# Editing a nanobody against a bacterial PIN domain protein

The target is a PIN domain-containing protein from bacteria, possibly one domain of a longer chain. Its binding site is mostly helical and mixes hydrophobic side chains with several glutamates.

Target sequence: MTDYVLDASAVLAVIQEEPGAERIEAHLDTGCISAVNLAEVVGKLQDRGLGDNEIDELIALLDLDTRILDKDGAVFMGKLRQSTKVAGLSLGDRACLALAHSLGATAITMDRAWKDLEIGVAIEVAR

Starting nanobody (VHH): QVQLQESGGGLVQAGGSLRLSCAASGNTLSRYYMGWYRQAPGKEREFVAAINGGGSTVYADSVKGRFTISRDNAKNTVYLQMNSLKPEDTAVYYCASAVRTYWGQGTQVTVSS

Numbering runs sequentially along each chain, not by an antibody scheme. All structures and binding changes here come from computation, and none has been measured.

Initially, the binder's CDR1 loop meets target residues including V14, I15, E17 and E25. CDR2 lies along the target helix carrying E54, E57 and L61, while CDR3 reaches target I15 to E17 and R48 to L50. Each variant edits the binder and is compared with the parent sequence, meaning the best design so far.

## 1. G53→R

In what direction, if any, is G53→R predicted to move binding?

Sharply downward. Binder G53, in CDR2, only grazes target L61, and with arginine there the binder cannot be placed reliably. The loop may need glycine's small size or backbone freedom.

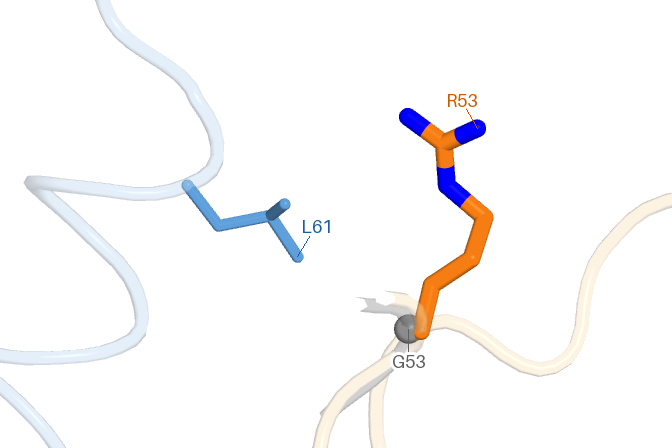
G53→R is laid onto the parent's pose near target L61, with the old residue gray, the new one orange and the target's residues blue. Throughout, dashed lines are the polar contacts of just the one model drawn; the description keeps to bonds found in a majority of the models.

## 2. G55→V

Would G55→V be expected to bind any differently from the parent sequence?

Yes, more weakly in the prediction. Neither residue at this CDR2 position keeps a contact with the target. Elsewhere, binder R100 loses its hydrogen bonds to target R48, and binder Y102 its bond to the backbone of target E17. The local contacts do not explain these CDR3 losses.

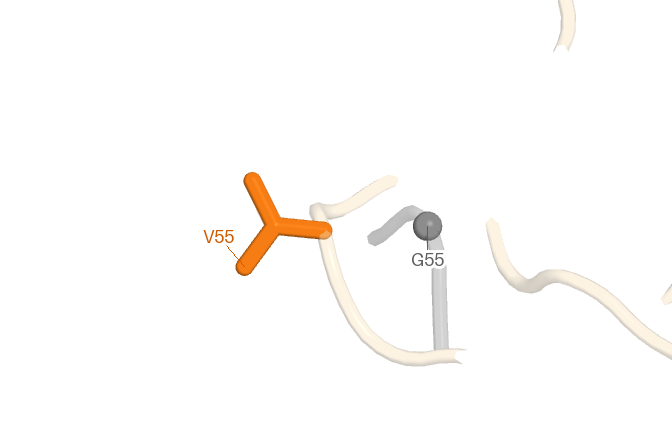
G55→V is shown with no target residue near enough to draw.

## 3. S30→R

How does S30→R change predicted binding?

It erodes it severely. Binder S30, in CDR1, hydrogen-bonds to target E17, whereas the variant has no dependable binding geometry. Arginine could in principle pair with glutamate, so the result suggests that fit matters more here than opposite charge.

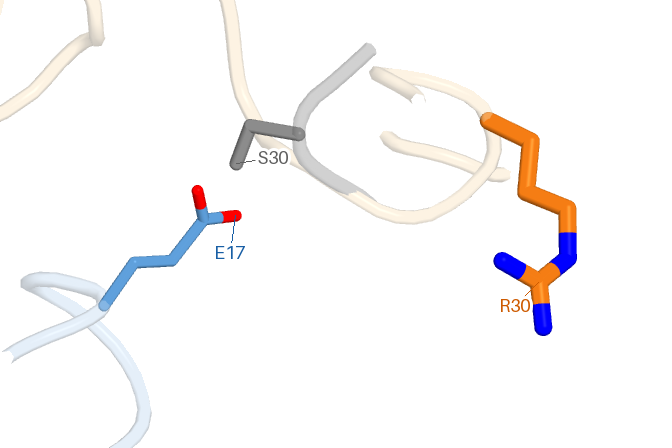
S30→R is overlaid on the parent's pose beside target E17.

## 4. Y32→K

Does modelled binding survive Y32→K intact?

No, it weakens greatly. Binder Y32, in CDR1, rests against target V14, I15, L58, L61 and L62 and hydrogen-bonds to E25. With lysine, no convincing complex emerges. A slender, charged side chain probably cannot replace a ring covering this hydrophobic patch.

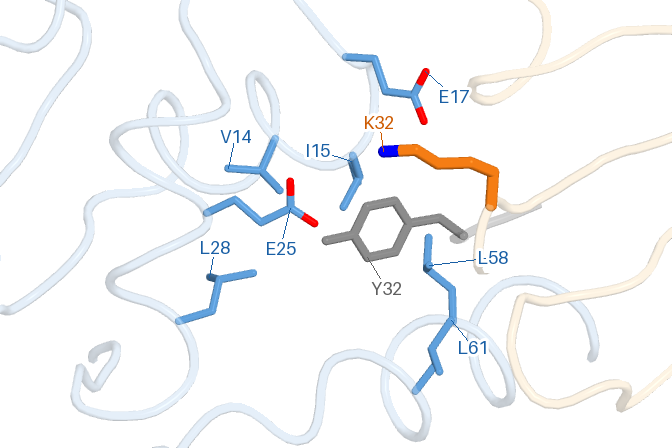
Y32→K is overlaid on the parent's pose among target V14, I15, E25, L58 and L61.

## 5. R31→K and R100→L

Which way, if at all, do R31→K and R100→L move predicted binding?

Upward. In CDR1, K31 keeps the salt bridge to target E25. In CDR3, L100 gives up arginine's salt bridge to target E54 and its bonds to the backbone of R48 and G49, but still lies against L50 and bonds to R48 through its own backbone. Binder Y33 also gains contact with target L50.

Better hydrophobic packing around L50 may outweigh the lost polar bonds, though neither edit can be credited alone. Both enter the parent sequence.

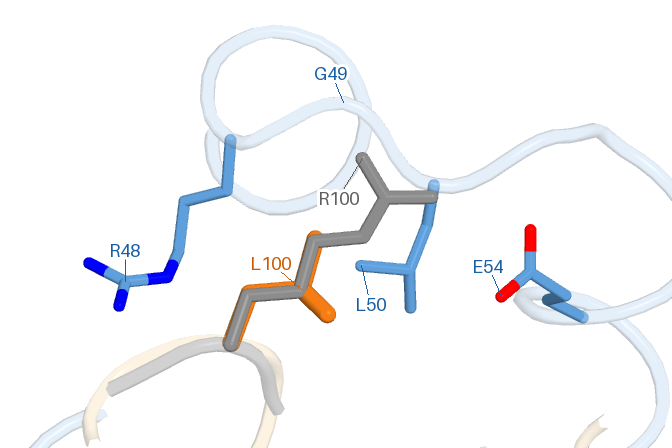
R100→L is shown with target R48, G49, L50 and E54.

## 6. N52→I

Would N52→I leave the modelled binder holding the target any differently?

Yes, it is predicted to hold more strongly. In CDR2, N52 contacts only target L61, while I52 reaches E54, E57, L58 and L61. Binder A50 gains contact with target E54, although binder Y32 loses target L58. Isoleucine plausibly suits this helix face, where leucines sit beside the nonpolar stems of glutamates. The edit is carried forward.

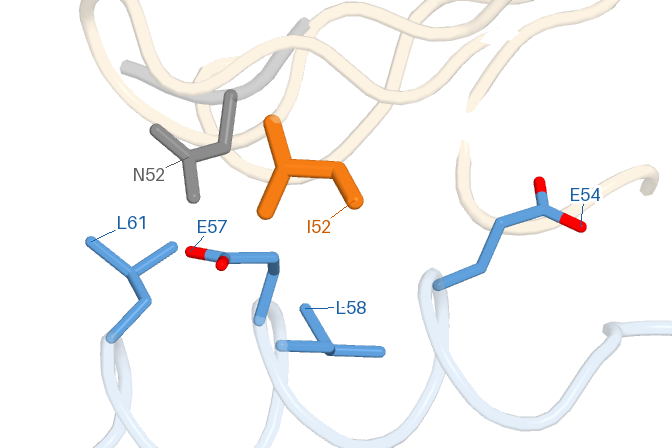
N52→I is shown with target E54, E57, L58 and L61.

## 7. G53→R

Briefly, how does G53→R change predicted binding now that its neighbour is I52?

It erodes it badly. Where glycine brushes target L61, arginine only brushes D29 and L61, and binder I52 loses its contact with target E54. The larger residue seems to add little while disturbing the packing next door.

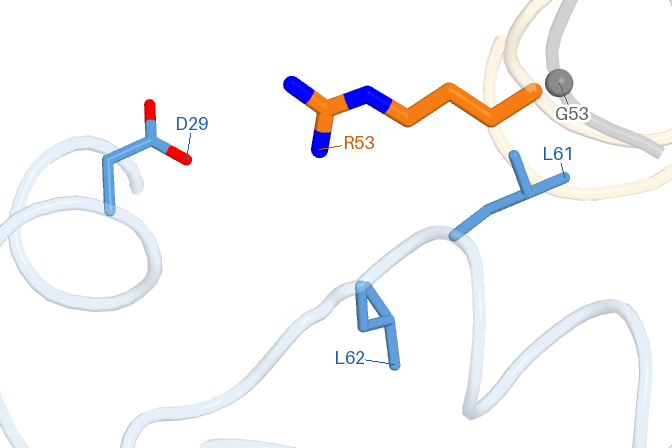
G53→R is shown with target D29, L61 and L62.

## 8. I52→V

Is binding expected to survive I52→V intact?

Yes, the prediction is essentially unchanged. Valine, one carbon smaller, keeps target E57, L58 and L61 and loses only E54. Either branched hydrophobic residue appears able to cover this patch. The parent sequence retains I52.

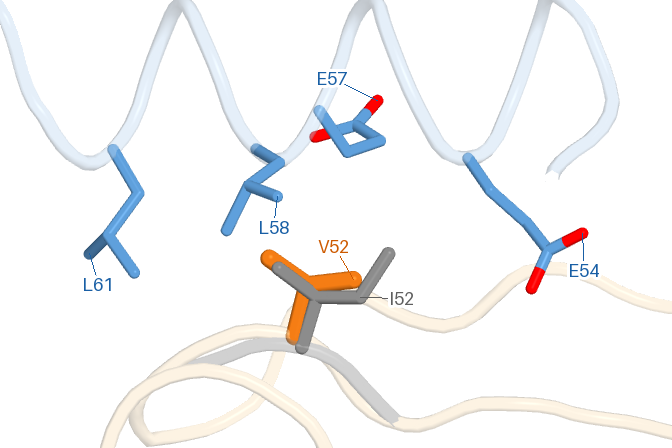
I52→V is shown with target E54, E57, L58 and L61.

## 9. S30→K and Y33→N

In what direction, if any, do S30→K and Y33→N shift computed binding?

Far downward. In the parent's CDR1, S30 hydrogen-bonds to target E17, while Y33 lies against target L50 and E54 and hydrogen-bonds to the latter. The variant cannot be positioned with confidence. Lengthening residue 30 or removing the aromatic ring could each be responsible.

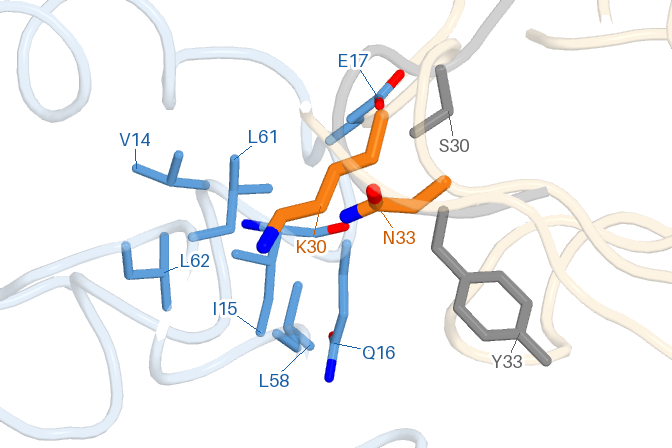
S30→K and Y33→N are overlaid on the parent's pose near target I15, E17, L58 and L61.

## 10. S30→E and A50→K

With S30→E and A50→K, would predicted binding differ from that of the parent sequence?

Yes, it would be much weaker. Binder S30 meets target E17, and binder A50, in CDR2, meets target E54, but the variant yields no trustworthy arrangement. Glutamate may repel E17, and lysine may not fit where alanine does. This pair cannot separate those possibilities.

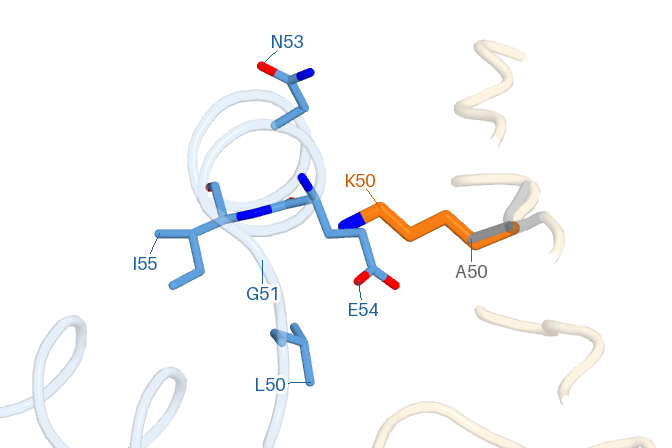
A50→K is overlaid on the parent's pose near target L50, N53 and E54.

## 11. S30→H and V58→R

In short, what do S30→H and V58→R do to modelled binding?

They erode it heavily. H30 loses the hydrogen bond to target E17, which binder L29 now touches. In CDR2, R58 trades valine's contacts with target N53 and E54 for one with E57. Binder Y32 also loses packing against target E25, and binder Y33 against target L50 and E54. The disturbance thus reaches both tyrosines, though it cannot be assigned to either edit.

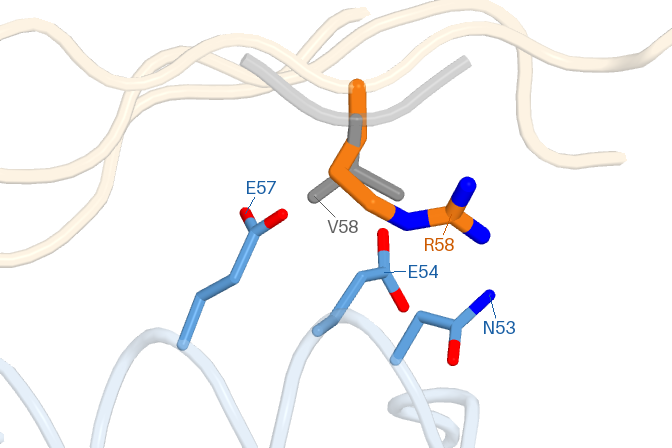
V58→R is shown with target N53, E54 and E57.

## 12. K31→F

Does predicted binding come through K31→F intact?

No, it falls steeply. Binder K31 forms a salt bridge with target E25, and the phenylalanine variant finds no reliable placement. Lysine and arginine both make this bridge, which suggests that positive charge is what the position needs.

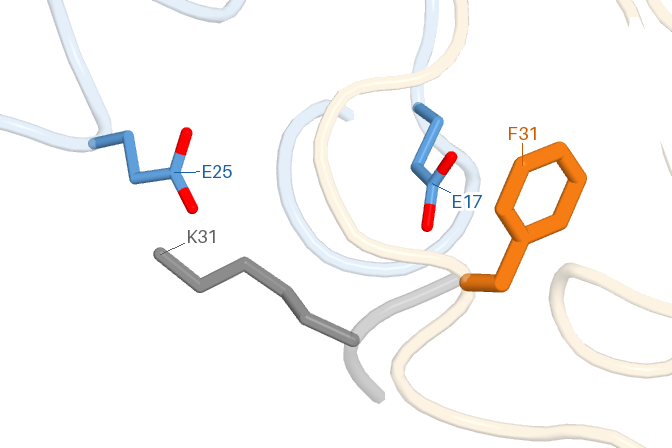
K31→F is overlaid on the parent's pose beside target E17 and E25.

## 13. K31→R and G53→L

Which way, if any, are K31→R and G53→L expected to move binding?

Strongly downward. R31 preserves the bridge to target E25, and L53 gains packing against target L61 and L62, while binder A50 loses target E54. These contacts hardly explain so large a drop. Losing glycine is the likelier cause, given the G53→R variants, but this pair does not isolate it.

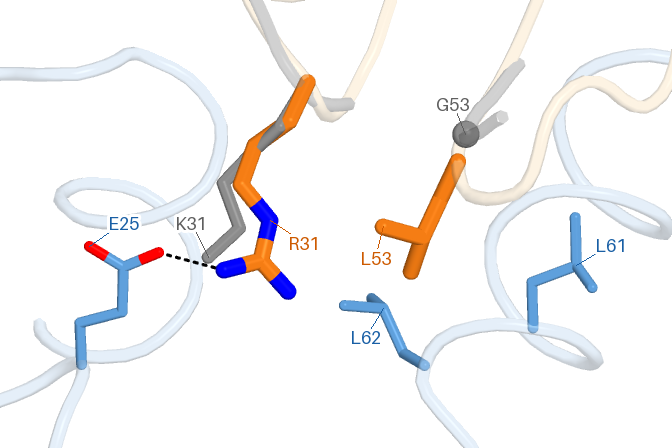
K31→R and G53→L are shown with target E25, L61 and L62.

## 14. G53→W

Is the G53→W variant predicted to bind any differently from the parent sequence?

Yes, far more weakly. Tryptophan settles against target L61, which glycine only skims, but binder Y32 loses packing with target E25, and binder A50 and I52 both lose target E54. Bulk here appears to buy a local contact at the expense of the surrounding fit.

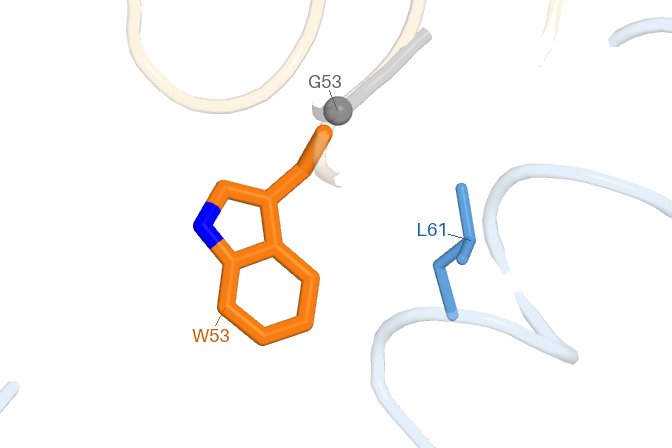
G53→W is shown with target L61.

## 15. S30→E

Put briefly, how does S30→E alone change computed binding?

It erodes it sharply. Serine's hydrogen bond to target E17 gives way to a glancing contact, and binder I52 loses target E54. Like charges may repel, but arginine also fares badly here, so the more general inference is a need for a small hydrogen-bonding residue. Because S30→E is so costly alone, variant 10 says little about A50→K.

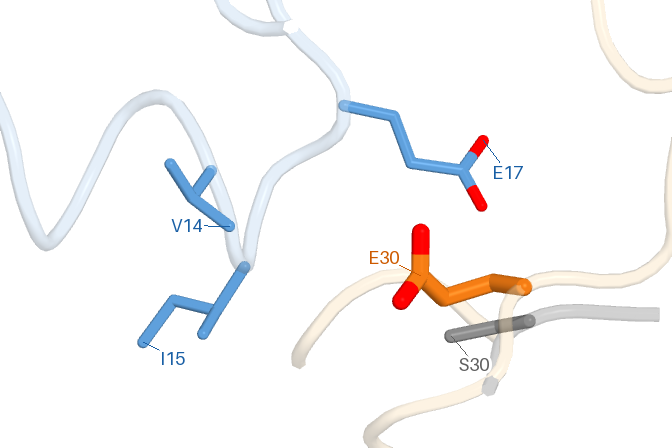
S30→E is shown with target V14, I15 and E17.

## 16. Y32→F and L100→V

Does modelled binding remain intact after Y32→F and L100→V?

No, it weakens. F32 still covers target V14, I15 and L62 but, lacking the hydroxyl, loses both the hydrogen bond and the packing with E25. V100 keeps its backbone bond to target R48 but no longer reaches G49 or L50. Either loss could account for the decline.

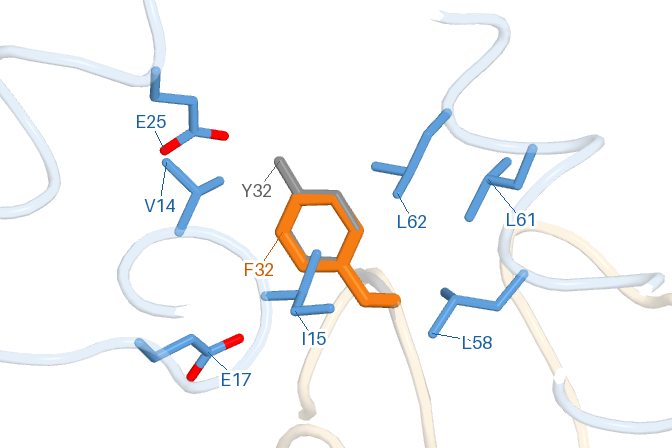
Y32→F is shown with target V14, I15, E25 and L62.

## 17. A98→N

In what direction, if any, does A98→N move predicted binding?

Upward. In CDR3, alanine rests against target Q16 and E17. Asparagine gives up E17 but stays against Q16 and hydrogen-bonds to its backbone. Binder Y32 meanwhile gains target E17 and L61 and loses L62. The amide's new bond is a plausible source of the gain, perhaps helped by the tyrosine's shift. The edit is kept.

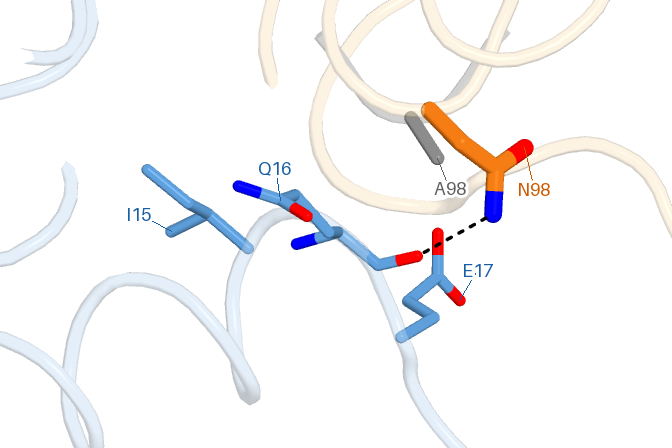
A98→N is shown with target I15, Q16 and E17.

## The resulting design and the target's preferences

The best design overall is variant 17: QVQLQESGGGLVQAGGSLRLSCAASGNTLSKYYMGWYRQAPGKEREFVAAIIGGGSTVYADSVKGRFTISRDNAKNTVYLQMNSLKPEDTAVYYCASNVLTYWGQGTQVTVSS

It carries R31→K, N52→I, A98→N and R100→L. Its interface is modelled with confidence, and it is predicted to bind far better than the starting nanobody.

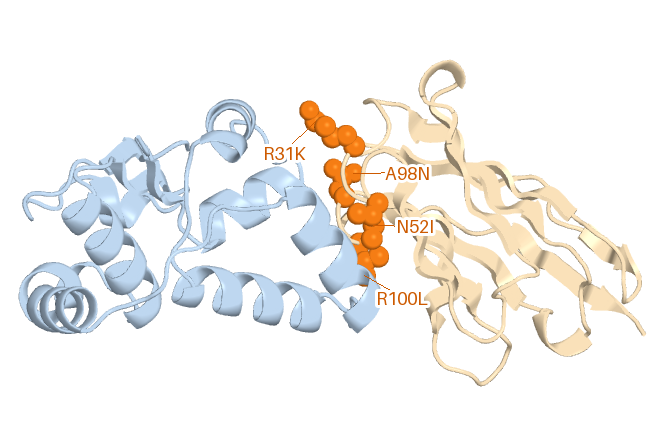
The whole final complex shows the target in pale blue and the binder in pale orange, with side chains that differ from the start as orange spheres.

In the binder's CDR1, the predictions favor a small hydrogen-bonding serine at 30 for target E17 and a positive residue at 31 for target E25. They favor tyrosine at 32, whose ring covers target V14 and I15 while its hydroxyl reaches E25. Binder Y33 spans target L50 and E54, though it is never edited alone.

In CDR2, they favor isoleucine or valine at 52 against the target helix, with glycines retained at 53 and 55. In CDR3, they favor asparagine at 98 for the backbone of target Q16. Leucine at 100 lies against target L50, although its benefit is seen only together with K31.

The predictions argue against enlarging binder positions 30 and 53, removing the charge at 31, or replacing the ring at 32 with lysine. They also give no support to adding positive charge simply because the site is rich in glutamates. What they favor is hydrophobic packing and well-placed hydrogen bonds that leave the neighbouring loops room to fit.